# Mutating a Nanobody Against a PAS Domain-Containing Protein

The target is a PAS domain-containing protein from Euzebyales, possibly one domain of a longer chain.

Target sequence: MRSPRRGVGPRPLSLHERKMMSGASRPDGGGTAVVIVDRRWKVTHVSPRFTELLGWPPELVSGRSLADLAHPDDQGGFQAALHELDLLGFASLDCRVCHHTGGWWRLAGTMTGHQQLMTLLCEVQPQD

Starting nanobody, with residues in both chains numbered sequentially: EVQLVESGGGLVQAGGSLRLSCVASGITFGMYLVAWYRQPPGNERDWVATIWGDDTDYADSVKGRFTVSRDNAKNTLYLQMNSLEPEDTATYYCWDKRNDIWGQGTLVTVSS

Folding the sequences together gives this model.
């Protein structure tokens, strides 16, 4: 049995999308997060928004590879991003990461290096 | 061929205990992220517990009552469930994040 996907059926996304038209309140399934990692993708810092969106307490992910949260089919993007960073001084990363309580979420952003650390500024949102 | 097989479910009275097992074949659990989920009858799947290396975390509803552990020599994930309540009635699944695979589930029924 495969993990059920978030947002299956018409009610959760369509209801919240209708409310967005009013401008008074908008459903927000995503947002911007910051992750700081070393060259082996070991997490040294996550912004509070990372925890709010993905559910991972910082103490559980600190010291672990960000790639360990990523979907098995998206692992190649991590090696590509390191190569791109070395070549160009910045890189992009677009992968699925697991939510602490289940489901896959899209993490997509840009990465820049400073000395031995890399800063990923990313959008995080539920996967359709 | 990669498989996860849960076992150890059954009927138990409230206050009782059960130990669930998840045996992996074709892959190794190692120190990777693995988790237990449950699906109560007629409801969506809920996260129960995660083990990731030596770290564990639990849903609030099971903290203090459930313990997840792993025996890498047997390639087996365990969920020890104590002080069971009728609300714990569900089909329990193990999940291996690294390969994104699920077991078939084992039913736990907790009677009043």
């Amino acid at each position: 049995m495969r993990s059920p996907r978030r947002g299956v059926g018409p009610r959760p996304l369509s209801l919240h999308e209708r409310k967005m038209m009013s401008g008074a309140s908008r459903p927000d399934g995503g947002g911007t997060a910051v992750v700081i990692v070393d060259r082996r993708w070991k997490v040294t810092h996550v912004s509070p928004r990372f925890t709010e969106l993905l559910g991972w307490p910082p103490e559980l992910v600190s010291g672990r590879s960000l790639a360990d949260l990523a979907h098995p089919d998206d692992q190649g993007g991590f090696q590509a991003a390191l190569h791109e960073l070395d070549l160009l001084g910045f890189a992009s990363l677009d992968c699925r990461v697991c939510h602490h309580t289940g489901g896959w979420w899209r993490l997509a952003g840009t990465m820049t290096g400073h000395q031995q650390l890399m800063t990923l500024l990313c959008e995080v949102q539920p996967q359709d | 061929e990669v498989q996860l097989v849960e076992s150890g479910g059954g009927l138990v009275q409230a206050g009782g205990s059960l130990r669930l097992s998840c045996v992996a074949s074709g892959i190794t659990f190692g120190m990777y992220l693995v988790a237990w989920y449950r699906q109560p009858p007629g409801n969506e799947r809920d996260w129960v517990a995660t083990i990731w290396g030596d770290d564990t975390d639990y849903a609030d509803s099971v903290k203090g009552r459930f313990t997840v552990s792993r025996d890498n020599a047997k390639n087996t994930l365990y969920l020890q469930m104590n002080s069971l309540e009728p609300e714990d009635t569900a089909t329990y699944y193990c999940w291996d994040k690294r390969n994104d695979i699920w077991g078939q589930g084992t039913l736990v029924t907790v009677s009043s």

The structures and binding changes described here are a computational model's predictions, not observations.

## 1. Trp52→Arg with Asp57→Pro

Should the binder carry Trp52→Arg and Asp57→Pro, its affinity for the target was predicted to fall steeply. Both residues lie in CDR2. In the parent sequence, Trp52 packed against the target's Trp56, Arg64, Asp68 and Leu69, and its backbone hydrogen-bonded to Arg64. Asp57 hydrogen-bonded to the target's His100. With both mutations, the model found no reliable placement for the binder. Arginine gives up an aromatic surface and brings a positive charge close to the target's Arg64, while proline's side chain cannot hydrogen-bond; either change may have contributed, and the trial cannot separate them. The parent sequence was retained.

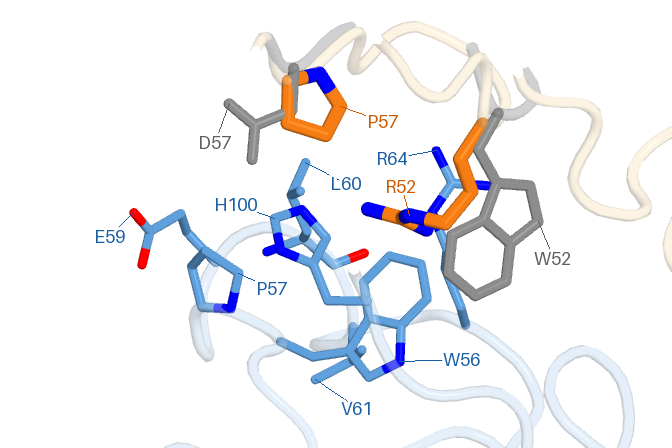
Trp52→Arg and Asp57→Pro laid onto the earlier design's pose, with the old side chains in gray, the new ones in orange and target residues, including Trp56, Arg64 and His100, in blue. Dashes in these pictures mark polar contacts in a single prediction; only those that persist from model to model count as bonds in the text.

## 2. Asp57→Asn

Carrying Asp57→Asn, the binder was predicted to be impaired in binding relative to the parent sequence. Asp57, in CDR2, had hydrogen-bonded to the target's His100. In the shifted pose, Asn57 made only marginal contact with the target's His100 and Leu60. The lost hydrogen bond probably mattered, but asparagine is itself polar and able to form such bonds, so the contacts do not show why this one failed to persist. Asp57 stayed.

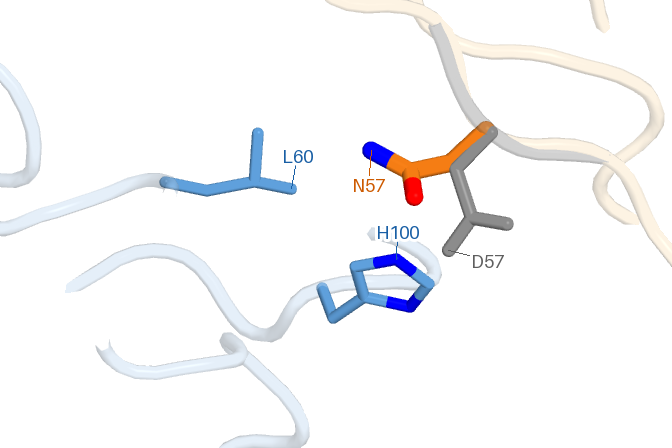
Asp57→Asn, with the old binder laid onto the new pose, near the target's Leu60 and His100.

## 3. Asp55→Trp with Lys97→Glu

The variant with Asp55→Trp and Lys97→Glu was likely, by prediction, to bind the target far less avidly than the parent sequence. Asp55, in CDR2, had packed on the target's Leu60 and formed a salt bridge with its Arg64. Lys97, in CDR3, had hydrogen-bonded to the backbone of the target's Asp68 and Ala70 while packing on Leu69, Cys98 and Trp104. No dependable pose emerged for the double mutant. Tryptophan cannot form a salt bridge, and glutamate places a negative charge near the target's Asp68, so both changes plausibly hurt, though their shares are unknown. Neither was carried forward.

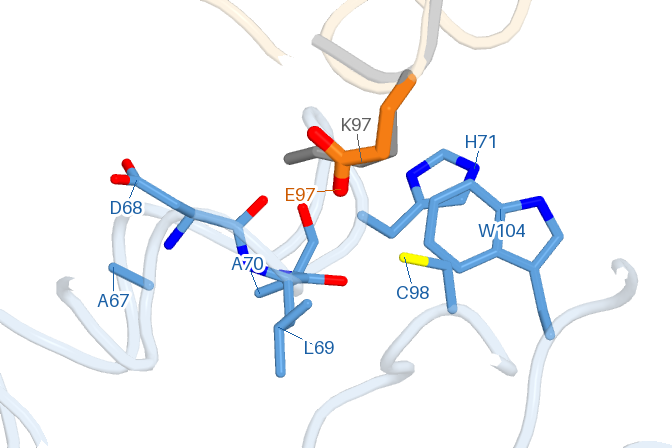
Lys97→Glu laid onto the earlier design's pose, near target residues including Asp68, Ala70 and Trp104.

## 4. Lys97→Arg

The Lys97→Arg variant, modelled in complex with the target, was seemingly a much weaker binder than the parent sequence. This mutation tested the same CDR3 position alone. Lys97 reached the backbone of the target's Asp68 and Ala70 and lay against Leu69, Cys98 and Trp104; with arginine, the model could not place the binder with confidence. Since arginine keeps the positive charge, charge alone was evidently not enough. Its larger, differently shaped head group may have fitted poorly. Lys97 remained in the parent sequence.

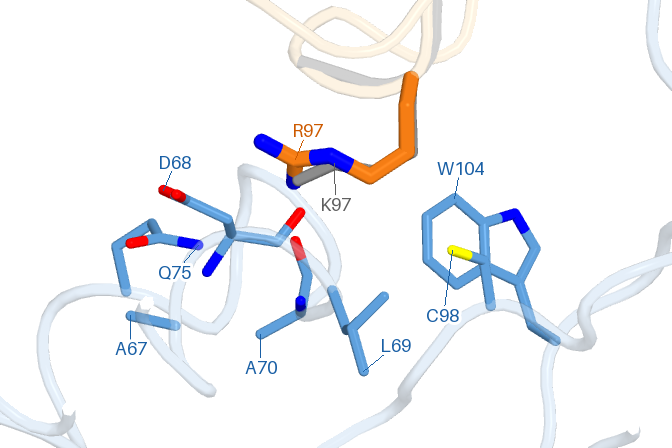
Lys97→Arg laid onto the earlier design's pose, near target residues including Asp68, Ala70 and Trp104.

## 5. Gly53→Pro with Asp100→Ser

For the binder with Gly53→Pro and Asp100→Ser, the prediction was of a much looser complex than the parent sequence formed. Gly53, in CDR2, had only grazed the target's Arg64. Asp100, in CDR3, was more engaged, hydrogen-bonding to the target's His71 and packing on Pro72 and Trp104. The pair left the model without a trustworthy pose. Serine is shorter than aspartate and uncharged, which may have weakened the contact with His71, but proline's rigidity in CDR2 could equally have been to blame. The parent sequence was unchanged.

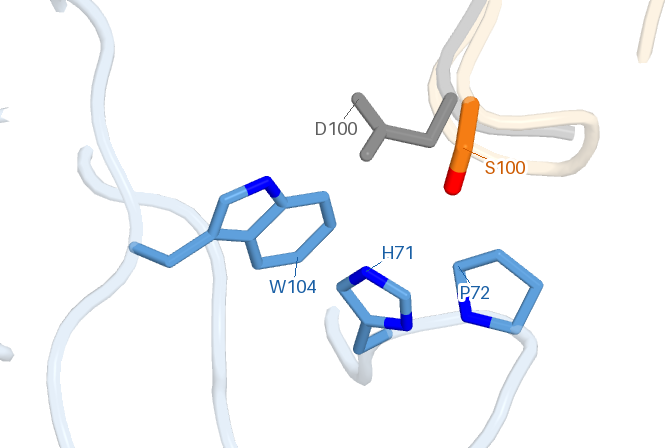
Asp100→Ser laid onto the earlier design's pose, near the target's His71, Pro72 and Trp104.

## 6. Arg98→Trp

Should the binder carry Arg98→Trp, its affinity was predicted to drop sharply. Arg98 sits in CDR3 and had made only slight contact with the target's Pro72, so little direct binding was at stake. Even so, the model lost its confident placement of the binder. A bulky, hydrophobic tryptophan may have been poorly accommodated at this sparsely contacted position, although the contacts do not establish it. Arg98 was kept.

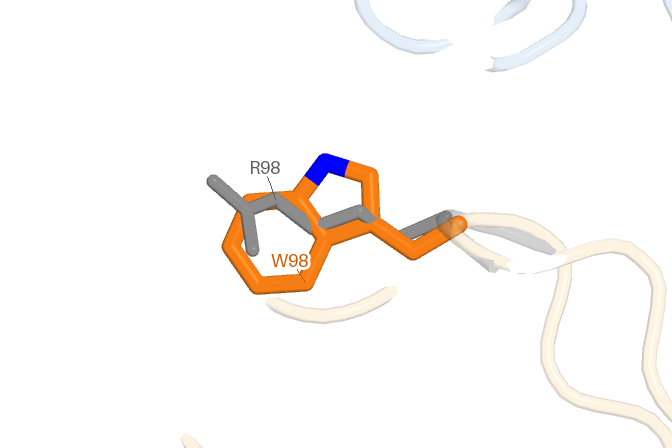
Arg98→Trp laid onto the earlier design's pose, with no target residue close enough to be drawn.

## 7. Thr50→Lys

Carrying Thr50→Lys, the binder was predicted to be severely impaired relative to the parent sequence. Thr50, in CDR2, had touched the target's His100 only lightly. No credible pose was recovered with lysine. The new side chain is much longer than threonine and positively charged, and its size may have disturbed the neighboring contacts around His100. The mutation was dropped.

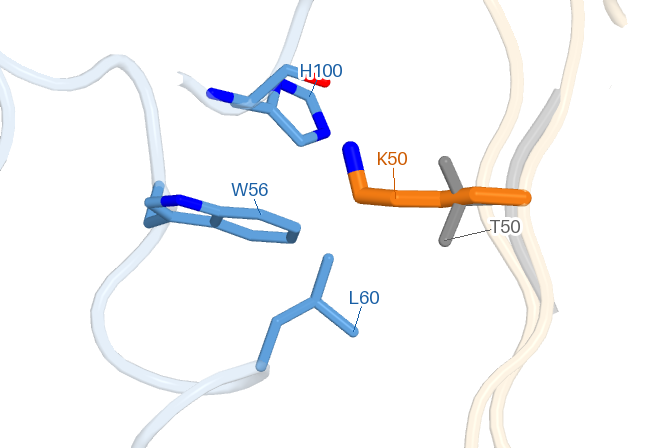
Thr50→Lys laid onto the earlier design's pose, near the target's Trp56, Leu60 and His100.

## 8. Asp57→Ala

The Asp57→Ala variant was likely, according to the model, to bind far less avidly than the parent sequence. Asp57 had supplied a hydrogen bond to the target's His100. Alanine's side chain cannot form one, and the binder no longer settled into a convincing pose. The simplest inference is that this CDR2 position needs a polar group facing His100. The parent sequence kept Asp57.

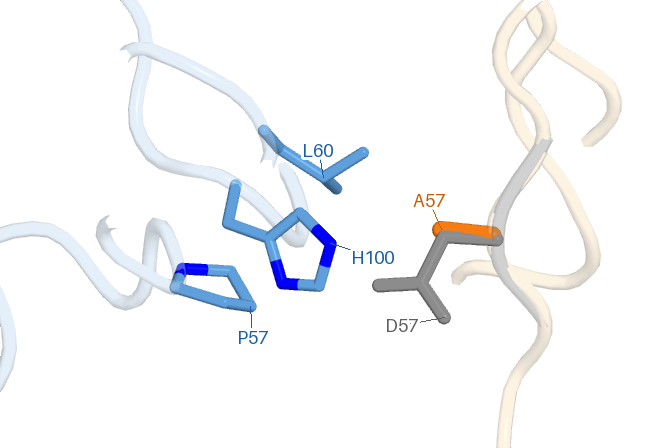
Asp57→Ala laid onto the earlier design's pose, near the target's Pro57, Leu60 and His100.

## 9. Arg98→Met

Modelled with Arg98→Met, the binder was seemingly much weaker than the parent sequence. As before, the CDR3 arginine being replaced had made only marginal contact with the target's Pro72, and again the pose became unreliable. Methionine, like tryptophan, is hydrophobic, a character that may suit this position badly; the few original contacts cannot confirm it. Arg98 stayed in place.

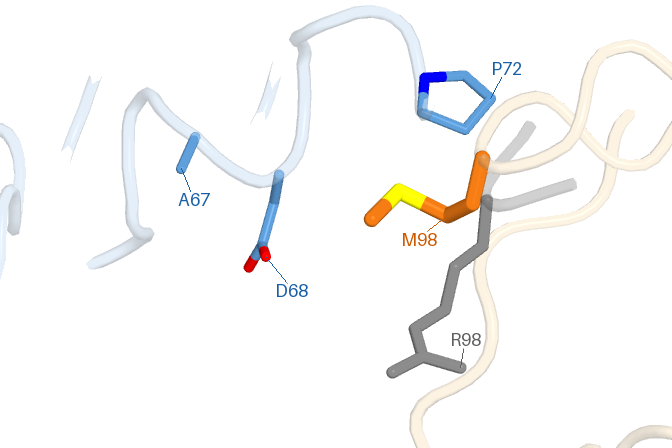
Arg98→Met laid onto the earlier design's pose, near the target's Ala67, Asp68 and Pro72.

## 10. Thr50→His with Asp57→Ser

With Thr50→His and Asp57→Ser together, the binder was predicted to be far looser than the parent sequence. Both CDR2 positions faced the target's His100, Thr50 through slight contact and Asp57 through a hydrogen bond. The double mutant had no reliable modelled pose. Histidine is bulkier than threonine and might have crowded this region, while serine remains polar but is smaller than aspartate. The trial could not tell which change did the damage, and neither was adopted.

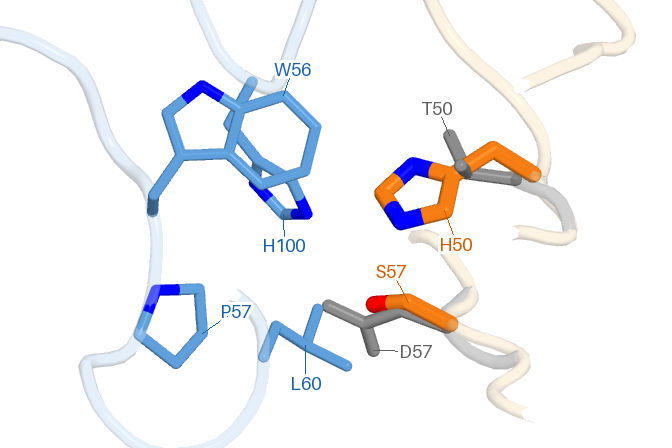
Asp57→Ser and Thr50→His laid onto the earlier design's pose, near the target's Trp56, Pro57, Leu60 and His100.

## 11. Asp57→Asn with Ile101→Glu

Should the binder carry Asp57→Asn and Ile101→Glu, its affinity was predicted to fall heavily. Asp57 had hydrogen-bonded to the target's His100; Ile101, in CDR3, had only brushed the target's Arg2. The model offered no firm pose. Asp57→Asn alone had been predicted to cause a smaller loss, so Ile101→Glu probably added to the harm. The contacts do not explain how, since a glutamate near Arg2 might have been expected to attract it. The parent sequence still stood.

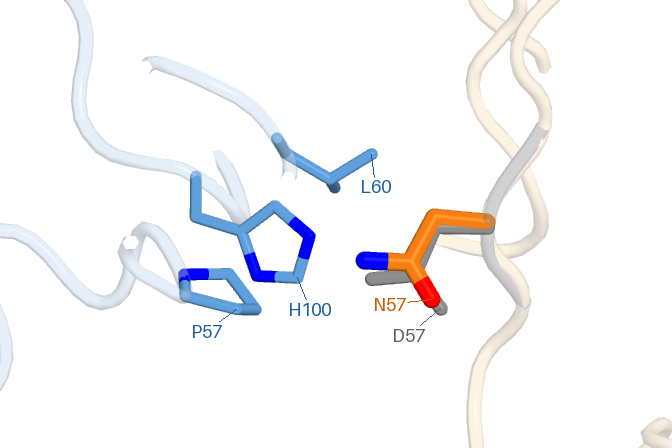
Asp57→Asn laid onto the earlier design's pose, near the target's Pro57, Leu60 and His100.

## 12. Val34→Ala

Carrying Val34→Ala, the binder was predicted to be improved in binding relative to the parent sequence. Val34 lies in CDR1 and had no lasting contact with the target; neither did Ala34. The pose nevertheless shifted. The smaller side chain may have acted indirectly, by letting the binder settle differently, but the contacts do not account for the gain. Val34→Ala entered the parent sequence.

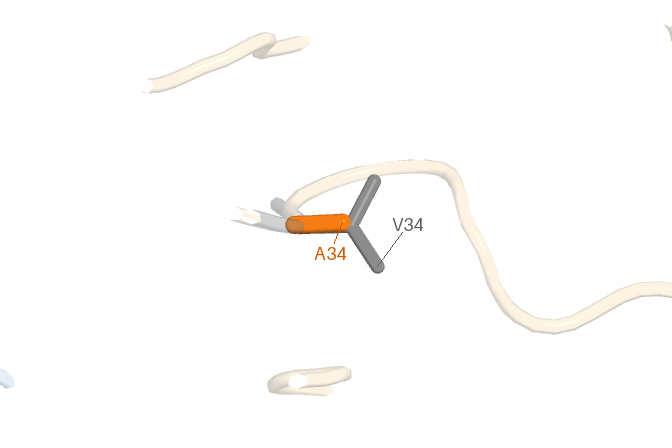
Val34→Ala, with the old binder laid onto the new pose and no target residue close enough to be drawn.

## 13. Tyr32→Met

The Tyr32→Met variant was likely, by prediction, to bind less avidly than the new parent sequence. Tyr32, also in CDR1, had no steady contact with the target, and methionine gained none. The mutation removed an aromatic ring and a polar hydroxyl, but nothing at the interface shows why that should have mattered. Tyr32 was retained.

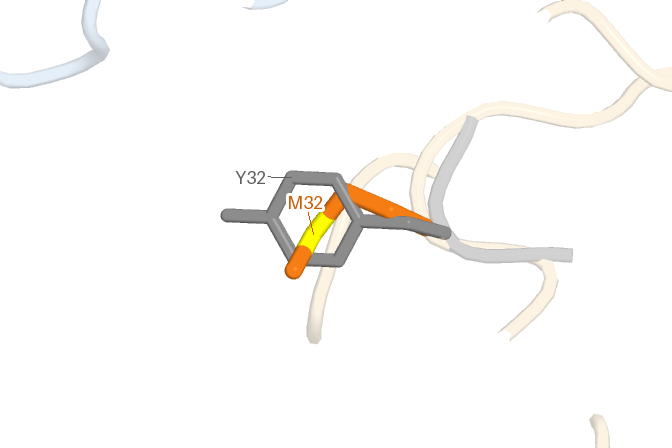
Tyr32→Met, with the old binder laid onto the new pose and no target residue close enough to be drawn.

## 14. Asp57→Ser

Modelled in complex with the target, the Asp57→Ser variant was seemingly a stronger binder than the parent sequence. Ser57 kept the hydrogen bond to the target's His100 as the pose shifted. A small, uncharged polar residue was therefore sufficient here, suggesting that the hydrogen bond matters more than aspartate's negative charge. The same mutation had been part of the failed pair with Thr50→His, which casts suspicion on His50, although the parent sequence had since gained Ala34. Asp57→Ser was carried forward.

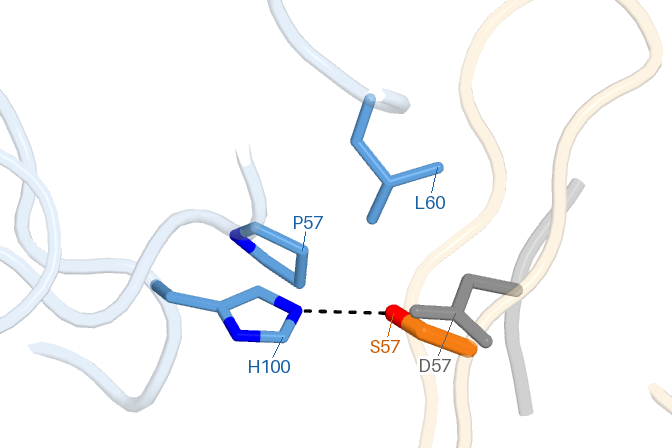
Asp57→Ser near the target's Pro57, Leu60 and His100.

## 15. Ser57→Arg

With Ser57→Arg, the binder was predicted to be much looser than the parent sequence. Arg57 lost the hydrogen bond to the target's His100 and packed on the target's Pro57 instead. In the shifted pose, Tyr37 hydrogen-bonded to the backbone of the target's Thr101 and Trp52 packed on Leu60, but Asp55 lost its salt bridge with Arg64 and Asp100 its packing on Trp104. Arginine's bulk probably displaced the arrangement that serine had allowed. Ser57 was kept.

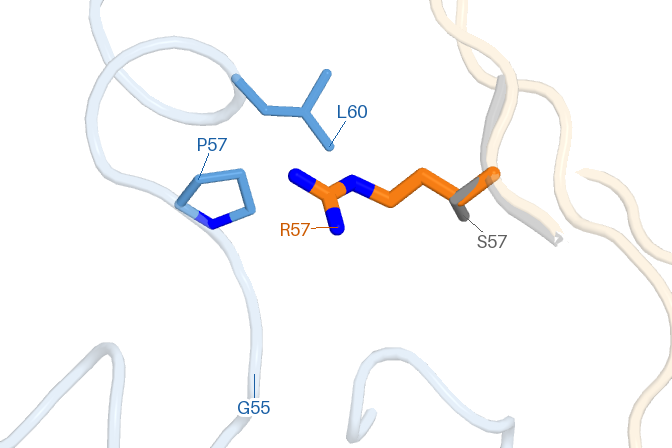
Ser57→Arg, with the old binder laid onto the new pose, near the target's Gly55, Pro57 and Leu60.

## 16. Trp52→Phe with Arg98→Ser

Should the binder carry Trp52→Phe and Arg98→Ser, its affinity was predicted to rise above that of the parent sequence. Phe52 preserved the packing on the target's Trp56, Arg64 and Leu69 and the backbone hydrogen bond to Arg64, and added contact with Asp68. Ser98, like Arg98, barely met the target's Pro72. Elsewhere, Tyr32 gained a hydrogen bond to the target's Arg64, while Lys97 exchanged packing on Leu69 and Cys98 for packing on Asp68. Phenylalanine's smaller aromatic ring may have suited the site, but the gain belongs to the pair. Both mutations were adopted.

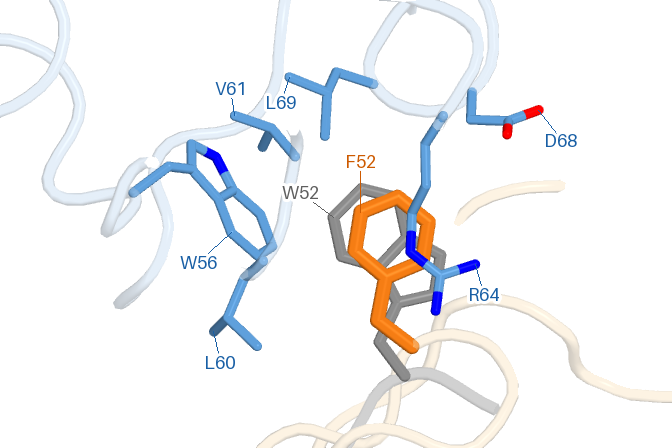
Trp52→Phe near target residues including Trp56, Arg64, Asp68 and Leu69.

## The best design

The best design carried Val34→Ala, Trp52→Phe, Asp57→Ser and Arg98→Ser, and was predicted to bind far more strongly than the starting nanobody.

Final nanobody sequence: EVQLVESGGGLVQAGGSLRLSCVASGITFGMYLAAWYRQPPGNERDWVATIFGDDTSYADSVKGRFTVSRDNAKNTLYLQMNSLEPEDTATYYCWDKSNDIWGQGTLVTVSS

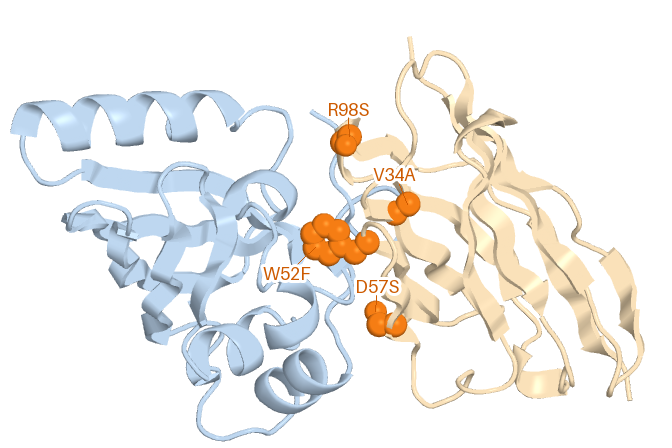
The whole final complex, with the target in pale blue, the binder in pale orange and the side chains that differ from the start shown as orange spheres.

## What this target wants from a binder

The predictions favor an aromatic residue at binder position 52, set against the target's Trp56, Arg64, Asp68 and Leu69. Phenylalanine served there, though it was tested only alongside Arg98→Ser; arginine failed in company with another mutation. Position 57 favors a small polar side chain that hydrogen-bonds to the target's His100. Serine did this, whereas alanine, asparagine and arginine were all predicted to be worse than the parent sequences they were tested against.

Lysine is favored at position 97, where it reaches the backbone of the target's Asp68 and Ala70; even arginine was a poor substitute. Aspartates at 55 and 100 appear worth keeping for their contacts with the target's Arg64 and His71, but each was replaced only as part of a pair. Leu33, Tyr37, Trp47 and Trp95 complete the modelled interface and were never varied, so their importance remains an inference from contacts alone.

At the margins, the predictions advise against lysine at position 50, with histidine also suspect, and against large hydrophobic residues at 98, where serine was acceptable in combination. Finally, Ala34 and Tyr32 are a reminder that residues without steady target contact can still alter predicted binding, sometimes for reasons the interface does not reveal.